# Fitting a nanobody to an arginine-rich site on a DUF1330 protein

Arginine is an awkward thing to bury. Its charged tip needs carboxylates or hydrogen-bond acceptors, while its long stem welcomes nonpolar company. This site on a bacterial DUF1330 domain-containing protein mixes arginines with aromatic rings, a helix face and loop backbone, so a binder must meet polar and greasy demands side by side.

Target: MGAYVIVDIEVHNREKYPEYLAQITPTVYACGGRYWVRGAQAEVVSGQWQPKRLVVMEFPSVEVARHWATCAEYAPIHALRNAYASANMIIVEGSVDFSG

Starting nanobody: QVQLQESGGGLVQAGGSLRLSCAASERTISKYSIGWFRQGPGKEREFAAAITSKGGTPYYADSVKGRFTISRDNDKNTVYLQMNSLKPDDTAVYYCAALAVPLPGALYEDINYEYWGQGTQVTVSS

The two are predicted to dock like this:
Amino acid sequence: MGAYVIVDIEVHNREKYPEYLAQITPTVYACGGRYWVRGAQAEVVSGQWQPKRLVVMEFPSVEVARHWATCAEYAPIHALRNAYASANMIIVEGSVDFSG
Amino acid sequence: QVQLQESGGGLVQAGGSLRLSCAASERTISKYSIGWFRQGPGKEREFAAAITSKGGTPYYADSVKGRFTISRDNDKNTVYLQMNSLKPDDTAVYYCAALAVPLPGALYEDINYEYWGQGTQVTVSS
């Protein structure tokens, strides 16, 4: 059962933010994750939500996604994000869509 | 980690040509999509061109399409930006940047790129 990590990020320090990206990106792959969206412009169709920078990642399971988001090894890298940006991050369990 | 070095900038008259190079450390450029961004005087940094890591597919901003050509030479560990028919509005510091994520939608925004060169100045006189 796969899981999605969805992040809405407002970058405050554009000069240093690449330092965070360079460090976090390999951790996603190391956990068997993949990116579906990274910073593509979002079109607002309705409602009051005005996202800034959306990132959508997929992990093999909720347990893996939670580990990636909270483990001690990656905590300093998540702290870099918080130093350079403001983020709202959620984990959502996905379903397998079968064609048959 | 990759380190990038731009070269080939300089002063050129309008209508002229320059070729910029973006060389990567440690023969790693084939792993990245490479983008060129430019920042003119008093302007925000903007996308100019990019080339994907797989397939070598080029993408261009409308303002440079038909005049600029991006190419990669993985054997020389270098990406090139050939700039023809240069105009005074092309005057800028040009930066190359590397993107590790294979998402074409991420090529256009500078905030998506992990590694950056120091920049090379291009000045086009009238």

All structures and outcomes here are computed, and no experiment backs them. Numbering runs sequentially along each chain, with no antibody scheme. The nanobody engages mainly through its CDR3 loop, which includes positions 99 to 115. Each step makes substitutions in the working design, the best so far, and is compared with it.

## Between the helix and the strand

Step 1 is L103→F + E114→W. L103 lies along target residues Y35 to R38. E114 touches target L21 and A22, hydrogen-bonds to T25 and forms a salt bridge with R38. Predicted affinity is badly compromised, and no reliable binding pose emerges. Larger rings may simply not fit here.

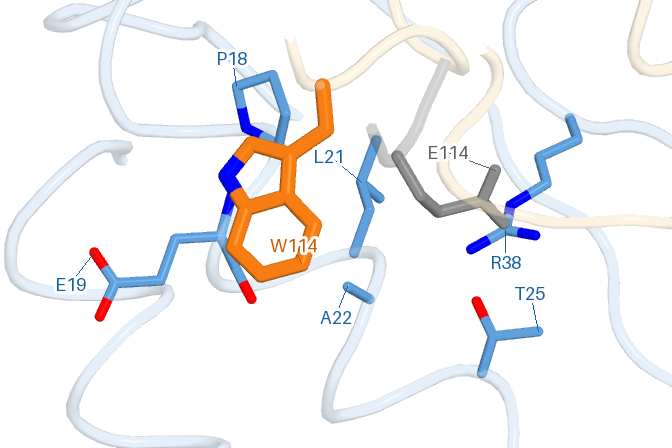
E114→W near target L21, A22, T25 and R38, with the old side chain gray, the new one orange and target residues blue. In every panel, a dashed line is a polar contact in that particular model; the text follows the consensus of the predictions, so the two can differ.

Step 2 is N112→T + Y115→F. N112 hydrogen-bonds to target R53 and, through its backbone, to R38, while Y115 rests on target A22. The variant is expected to fall far short of the working design. Its placement is uncertain, but shorter, branched threonine is probably a poor stand-in for the asparagine amide.

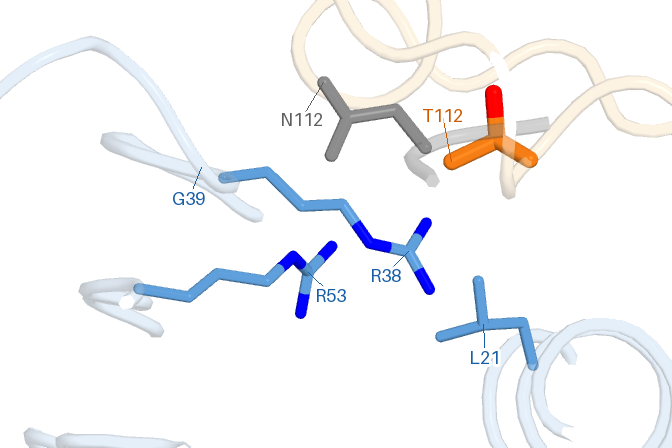
N112→T beside target R38, G39 and R53.

Step 3, I34→M + N112→M, changes the same asparagine along with a CDR1 residue that has no lasting target contact. The modelled complex is much less stable, again without a trustworthy pose. Methionine has no oxygen to offer target R53, which may be the trouble.

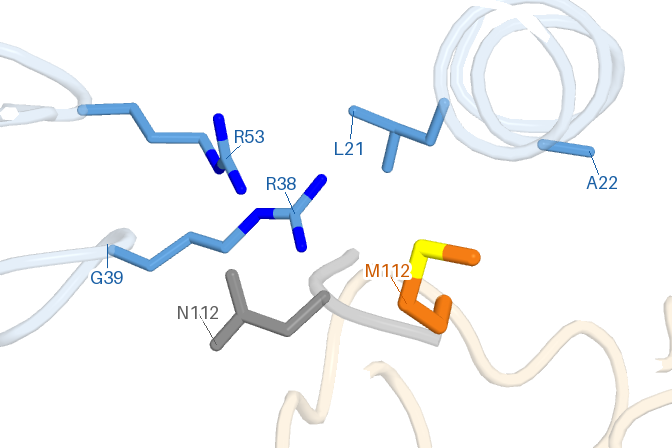
N112→M with target L21, R38 and R53.

Step 4 is L99→F + Y115→V. L99 grazes target R38, and Y115 covers target A22. Incorporating the pair is predicted to reduce affinity. F99 still only grazes the arginine, and V115 no longer holds the helix. That lost contact may outweigh a new hydrogen bond from N112 to the target R38 backbone.

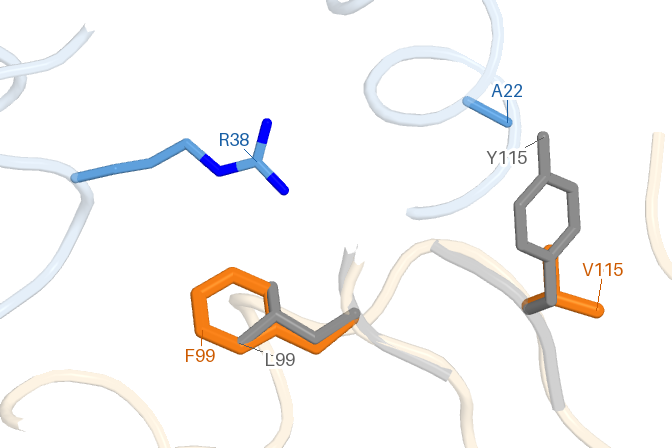
L99→F + Y115→V with target A22 and R38.

Step 5, L99→D + E114→A, replaces the leucine near target R38 and the glutamate that pairs with that arginine and bonds to target T25. Predicted affinity improves, and this becomes the working design. D99 takes over the salt bridge, while A114 gives up the polar contacts but still touches target L21 and A22. The arginine seems better served from position 99, although neither substitution is tested alone.

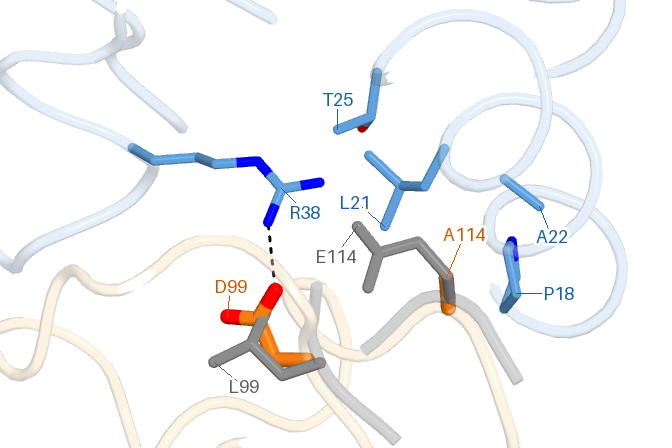
L99→D + E114→A around target L21, A22, T25 and R38.

## Around target R38 and R53

Step 6 is D99→Y + N112→D, changing the partners of target R38 and R53 respectively. Computed binding is severely compromised. D112 forms a salt bridge with R53, but Y99 finds no steady partner and the pose shifts. V101 leaves target Y35 and R38, and L103 trades target V37 for T25. A new ion pair apparently cannot pay for this disruption.

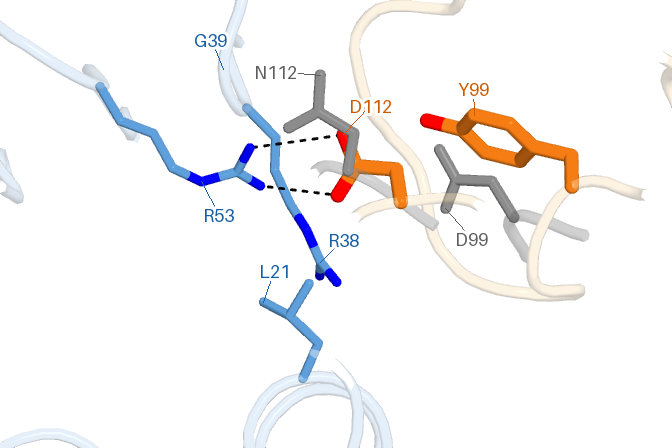
D99→Y + N112→D near target R38 and R53.

Step 7 is L103→F + N112→L. L103 now lies against target W36, V37 and R38, and N112 bonds to target R53. The variant is expected to trail the working design by a wide margin. F103 merely brushes target Y35, and L112 leans on R38 without the hydrogen bond. Binder E109 pairs with R53, but I111 loses target Y17. The amide at 112 again looks hard to replace.

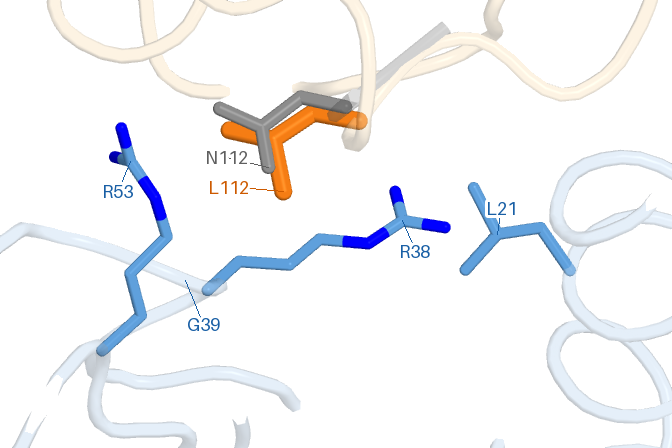
N112→L among target L21, R38, G39 and R53.

Step 8, L103→A + Y115→M, alters the contacts with the target's W36 to R38 stretch and with its A22. The predicted complex is far less stable. Neither new side chain stays in touch with the target. E109 gains a salt bridge to target R14 and N112 engages target G39, but these seem not to offset the lost nonpolar contact.

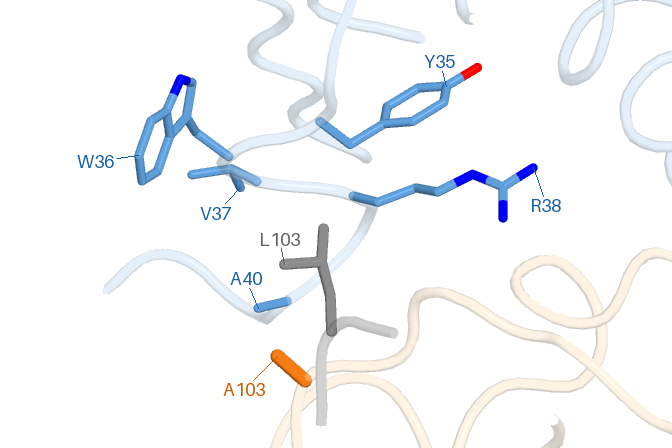
L103→A beside target Y35, W36, V37 and R38.

## Target R14 and the margins of the site

Step 9 is Y108→N + D110→S. Y108 skims target Q41, and D110 forms a salt bridge with target R14. These substitutions are predicted to cut affinity sharply, and the model cannot settle on a pose. Removing the charge that faces R14 is a plausible cause.

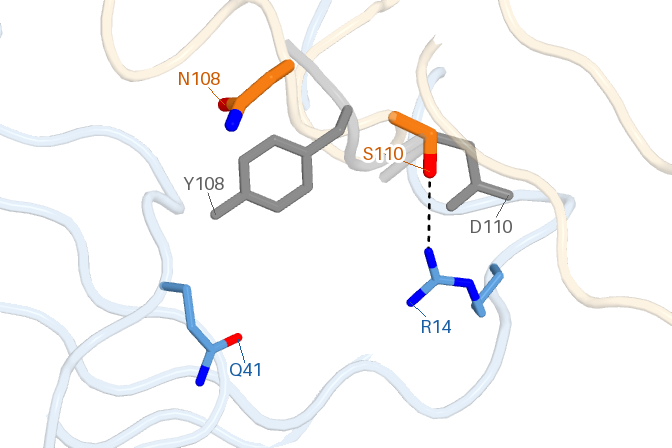
Y108→N + D110→S with target R14 and Q41.

Step 10, Y108→F + Y113→G, changes tyrosines that lightly touch the target, Y108 at Q41 and Y113 at P18 and L21. Predicted affinity is greatly diminished, with no dependable pose. Such faint contacts do not explain the loss, though glycine may loosen the loop.

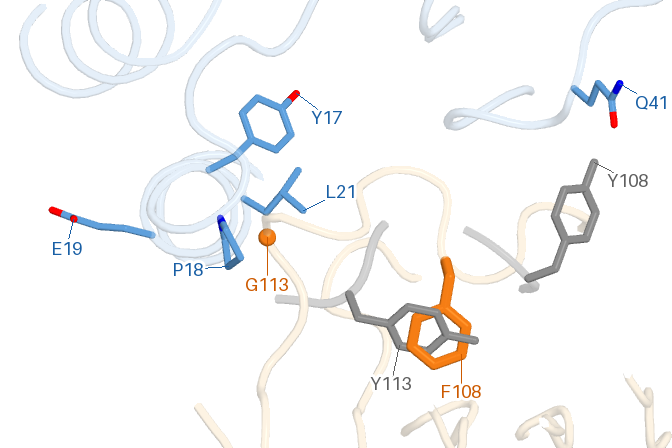
Y108→F + Y113→G laid onto the earlier design's pose, near target P18, L21 and Q41.

Step 11 is D99→T + Y113→T, replacing the salt-bridge partner of target R38 and the tyrosine at the helix edge. Modelled binding is heavily compromised, and the nanobody's position is unresolved. Neutral threonine cannot balance the arginine's charge, which probably contributes.

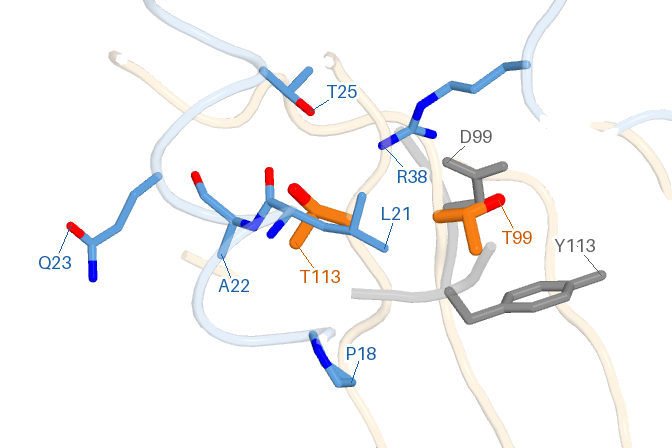
D99→T + Y113→T laid onto the earlier design's pose, near target P18, L21 and R38.

Step 12 is D99→G + P102→I. D99 pairs with target R38, while P102 just reaches target Y29. The variant is expected to bind far more weakly than the working design, and it yields no credible pose. Losing both a carboxylate and proline's backbone restraint could leave the loop poorly anchored.

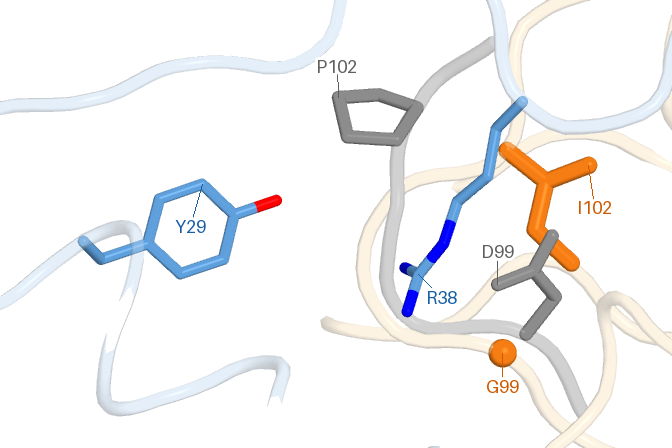
D99→G + P102→I with target Y29 and R38.

## The target's V11 patch and G39 loop

Step 13 is I34→M + I111→L. I34 makes no sustained contact, whereas I111 nestles among target V11, R14, Y17 and R53. The modelled complex is more stable, and both substitutions carry forward. L111 keeps those neighbors and adds a backbone hydrogen bond to R53, perhaps because moving the side-chain branch lets the main chain settle. M34 stays off the target, so its contribution is unknown. Its presence here does point to N112→M as the likelier problem in step 3.

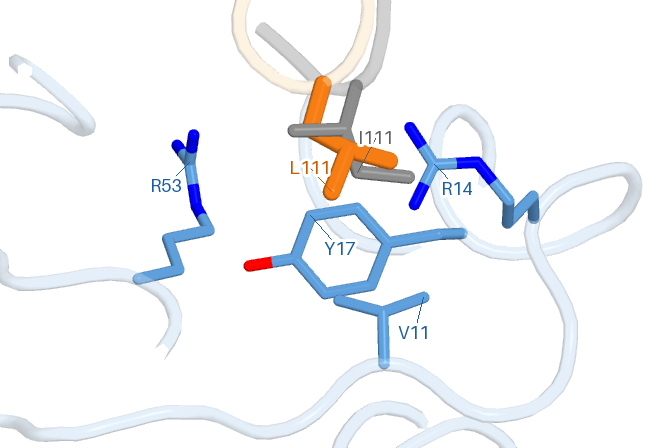
I111→L among target V11, R14, Y17 and R53.

Step 14 is P104→A + E109→N. P104 has no regular contact, and E109 hovers at the edge of target R14, G39 and R53. The pair is predicted to boost affinity and joins the working design. N109 hydrogen-bonds to the G39 backbone, while A104 stays clear of the target. A short amide probably suits this loop better than a loosely engaged acid, and removing proline may help CDR3 adjust.

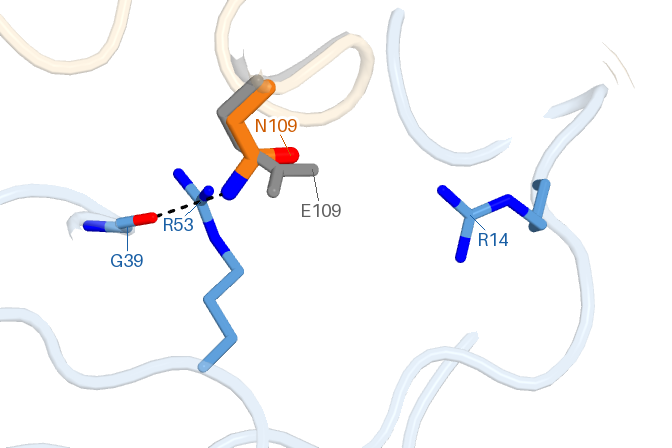
E109→N near target R14, G39 and R53.

Step 15, N109→H + L111→E, replaces that G39 bond and the leucine in the target's V11 patch. Predicted affinity drops steeply. H109 moves to target A40 and the Q41 backbone, while A106 loses its contact with A40 and Y108 its hydrogen bond to Q41. E111 keeps target V11 and R53 but lets go of R14 and Y17. Despite the nearby arginines, this patch seems to prefer a hydrocarbon side chain.

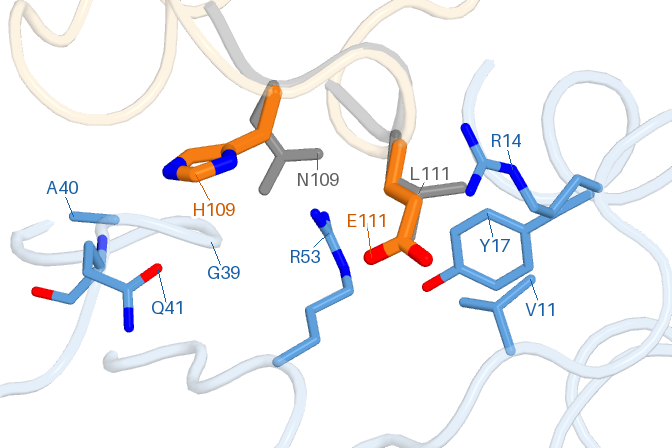
N109→H + L111→E with target V11, R14, Y17, G39, Q41 and R53.

## Along the strand, helix and loop

Step 16 is L103→V + Y108→S. By now L103 only brushes target Y35, and Y108 hydrogen-bonds to the target Q41 backbone. Computed binding is compromised. Neither smaller residue maintains contact, and serine is probably too short to put its hydroxyl where tyrosine does.

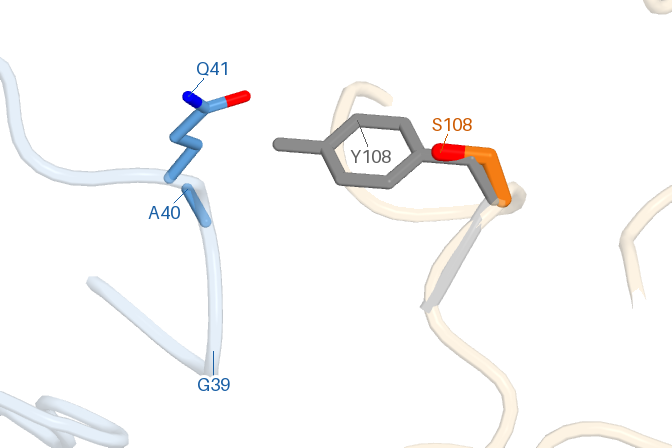
Y108→S beside target G39, A40 and Q41.

Step 17, D99→T + L103→D, removes the acid paired with target R38 and puts one in place of the leucine near target Y35. The variant is expected to fall well below the working design. Neither new residue engages the target. V101 slides from Y35 and R38 to target Y29, and N112 loses its backbone bond to R38. The charge evidently has to be in the right place.

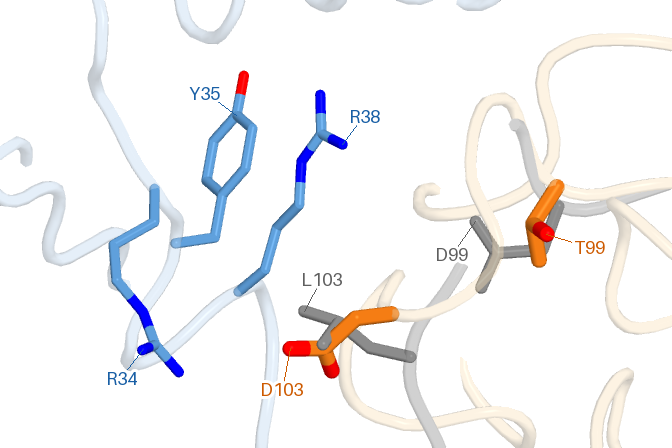
D99→T + L103→D near target R34, Y35 and R38.

Step 18 is Y113→F + A114→V. Y113 skirts target P18 and L21, and A114 sits against target L21 and A22. The predicted complex is much less stable. Both replacements keep their neighbors, yet the D99 salt bridge and N112 backbone bond to target R38 vanish, as does the Y115 contact with A22. Valine's bulk may nudge the loop away, or the tyrosine hydroxyl may help shape it.

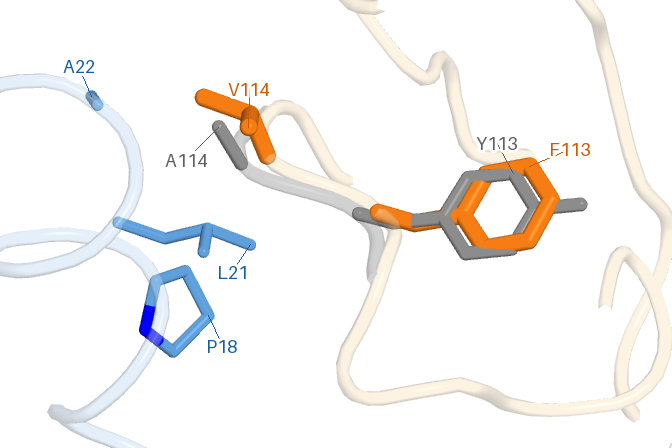
Y113→F + A114→V against target P18, L21 and A22.

Step 19 is A106→V + N109→W. A106 touches target A40, and N109 bonds to the target G39 backbone. Enlarging both is predicted to reduce affinity substantially. V106 still meets A40, and W109 keeps the hydrogen bond while also pressing against G39. The contacts do not account for the decline, though crowding is possible.

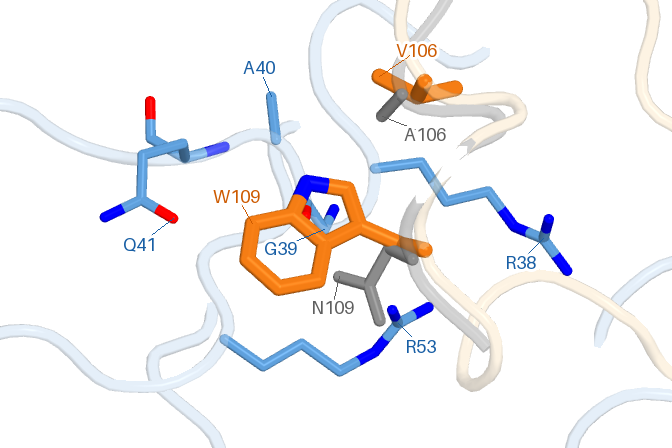
A106→V + N109→W along target R38, G39, A40 and Q41.

## What this target wants

The best design comes from step 14 and carries I34→M + L99→D + P104→A + E109→N + I111→L + E114→A. It is predicted to bind far better than the starting nanobody, with a confidently modelled interface.

Final nanobody: QVQLQESGGGLVQAGGSLRLSCAASERTISKYSMGWFRQGPGKEREFAAAITSKGGTPYYADSVKGRFTISRDNDKNTVYLQMNSLKPDDTAVYYCAADAVPLAGALYNDLNYAYWGQGTQVTVSS

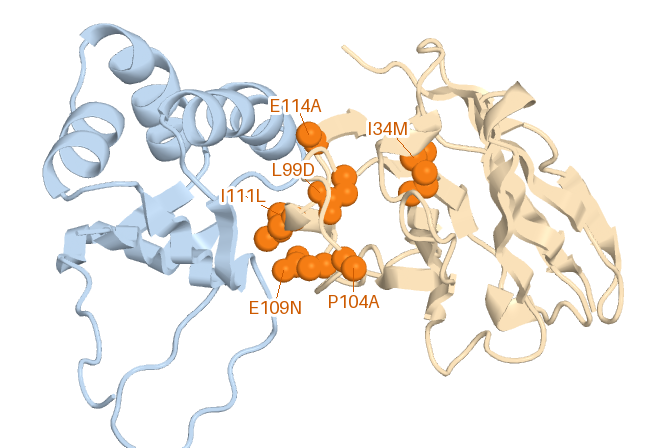
The final complex, with the target pale blue, the binder pale orange and side chains that differ from the start as orange spheres.

Because substitutions always come in pairs, individual preferences are inferences. The predictions favor a tailored partner for each target arginine: binder D99 for R38, D110 for R14, and the neutral amide of N112 for R53. N112 also bonds to R38, including its backbone. The target's G39 to Q41 loop suits hydrogen bonds from N109 and Y108, with a small A106 against A40.

For nonpolar contact, the predictions favor leucine at 111 in the target's V11 and Y17 patch, and V101 against target Y35 and R38. Along the target helix, they favor a compact A114, then Y115 over A22 and framework W116 over P18.

They disfavor removing the acid at 99, replacing N112, charging position 111, or adding bulk at 106, 109 and 114. Lightly engaged L103 and Y113 also look best retained, since every variant that changes either is predicted to bind more weakly.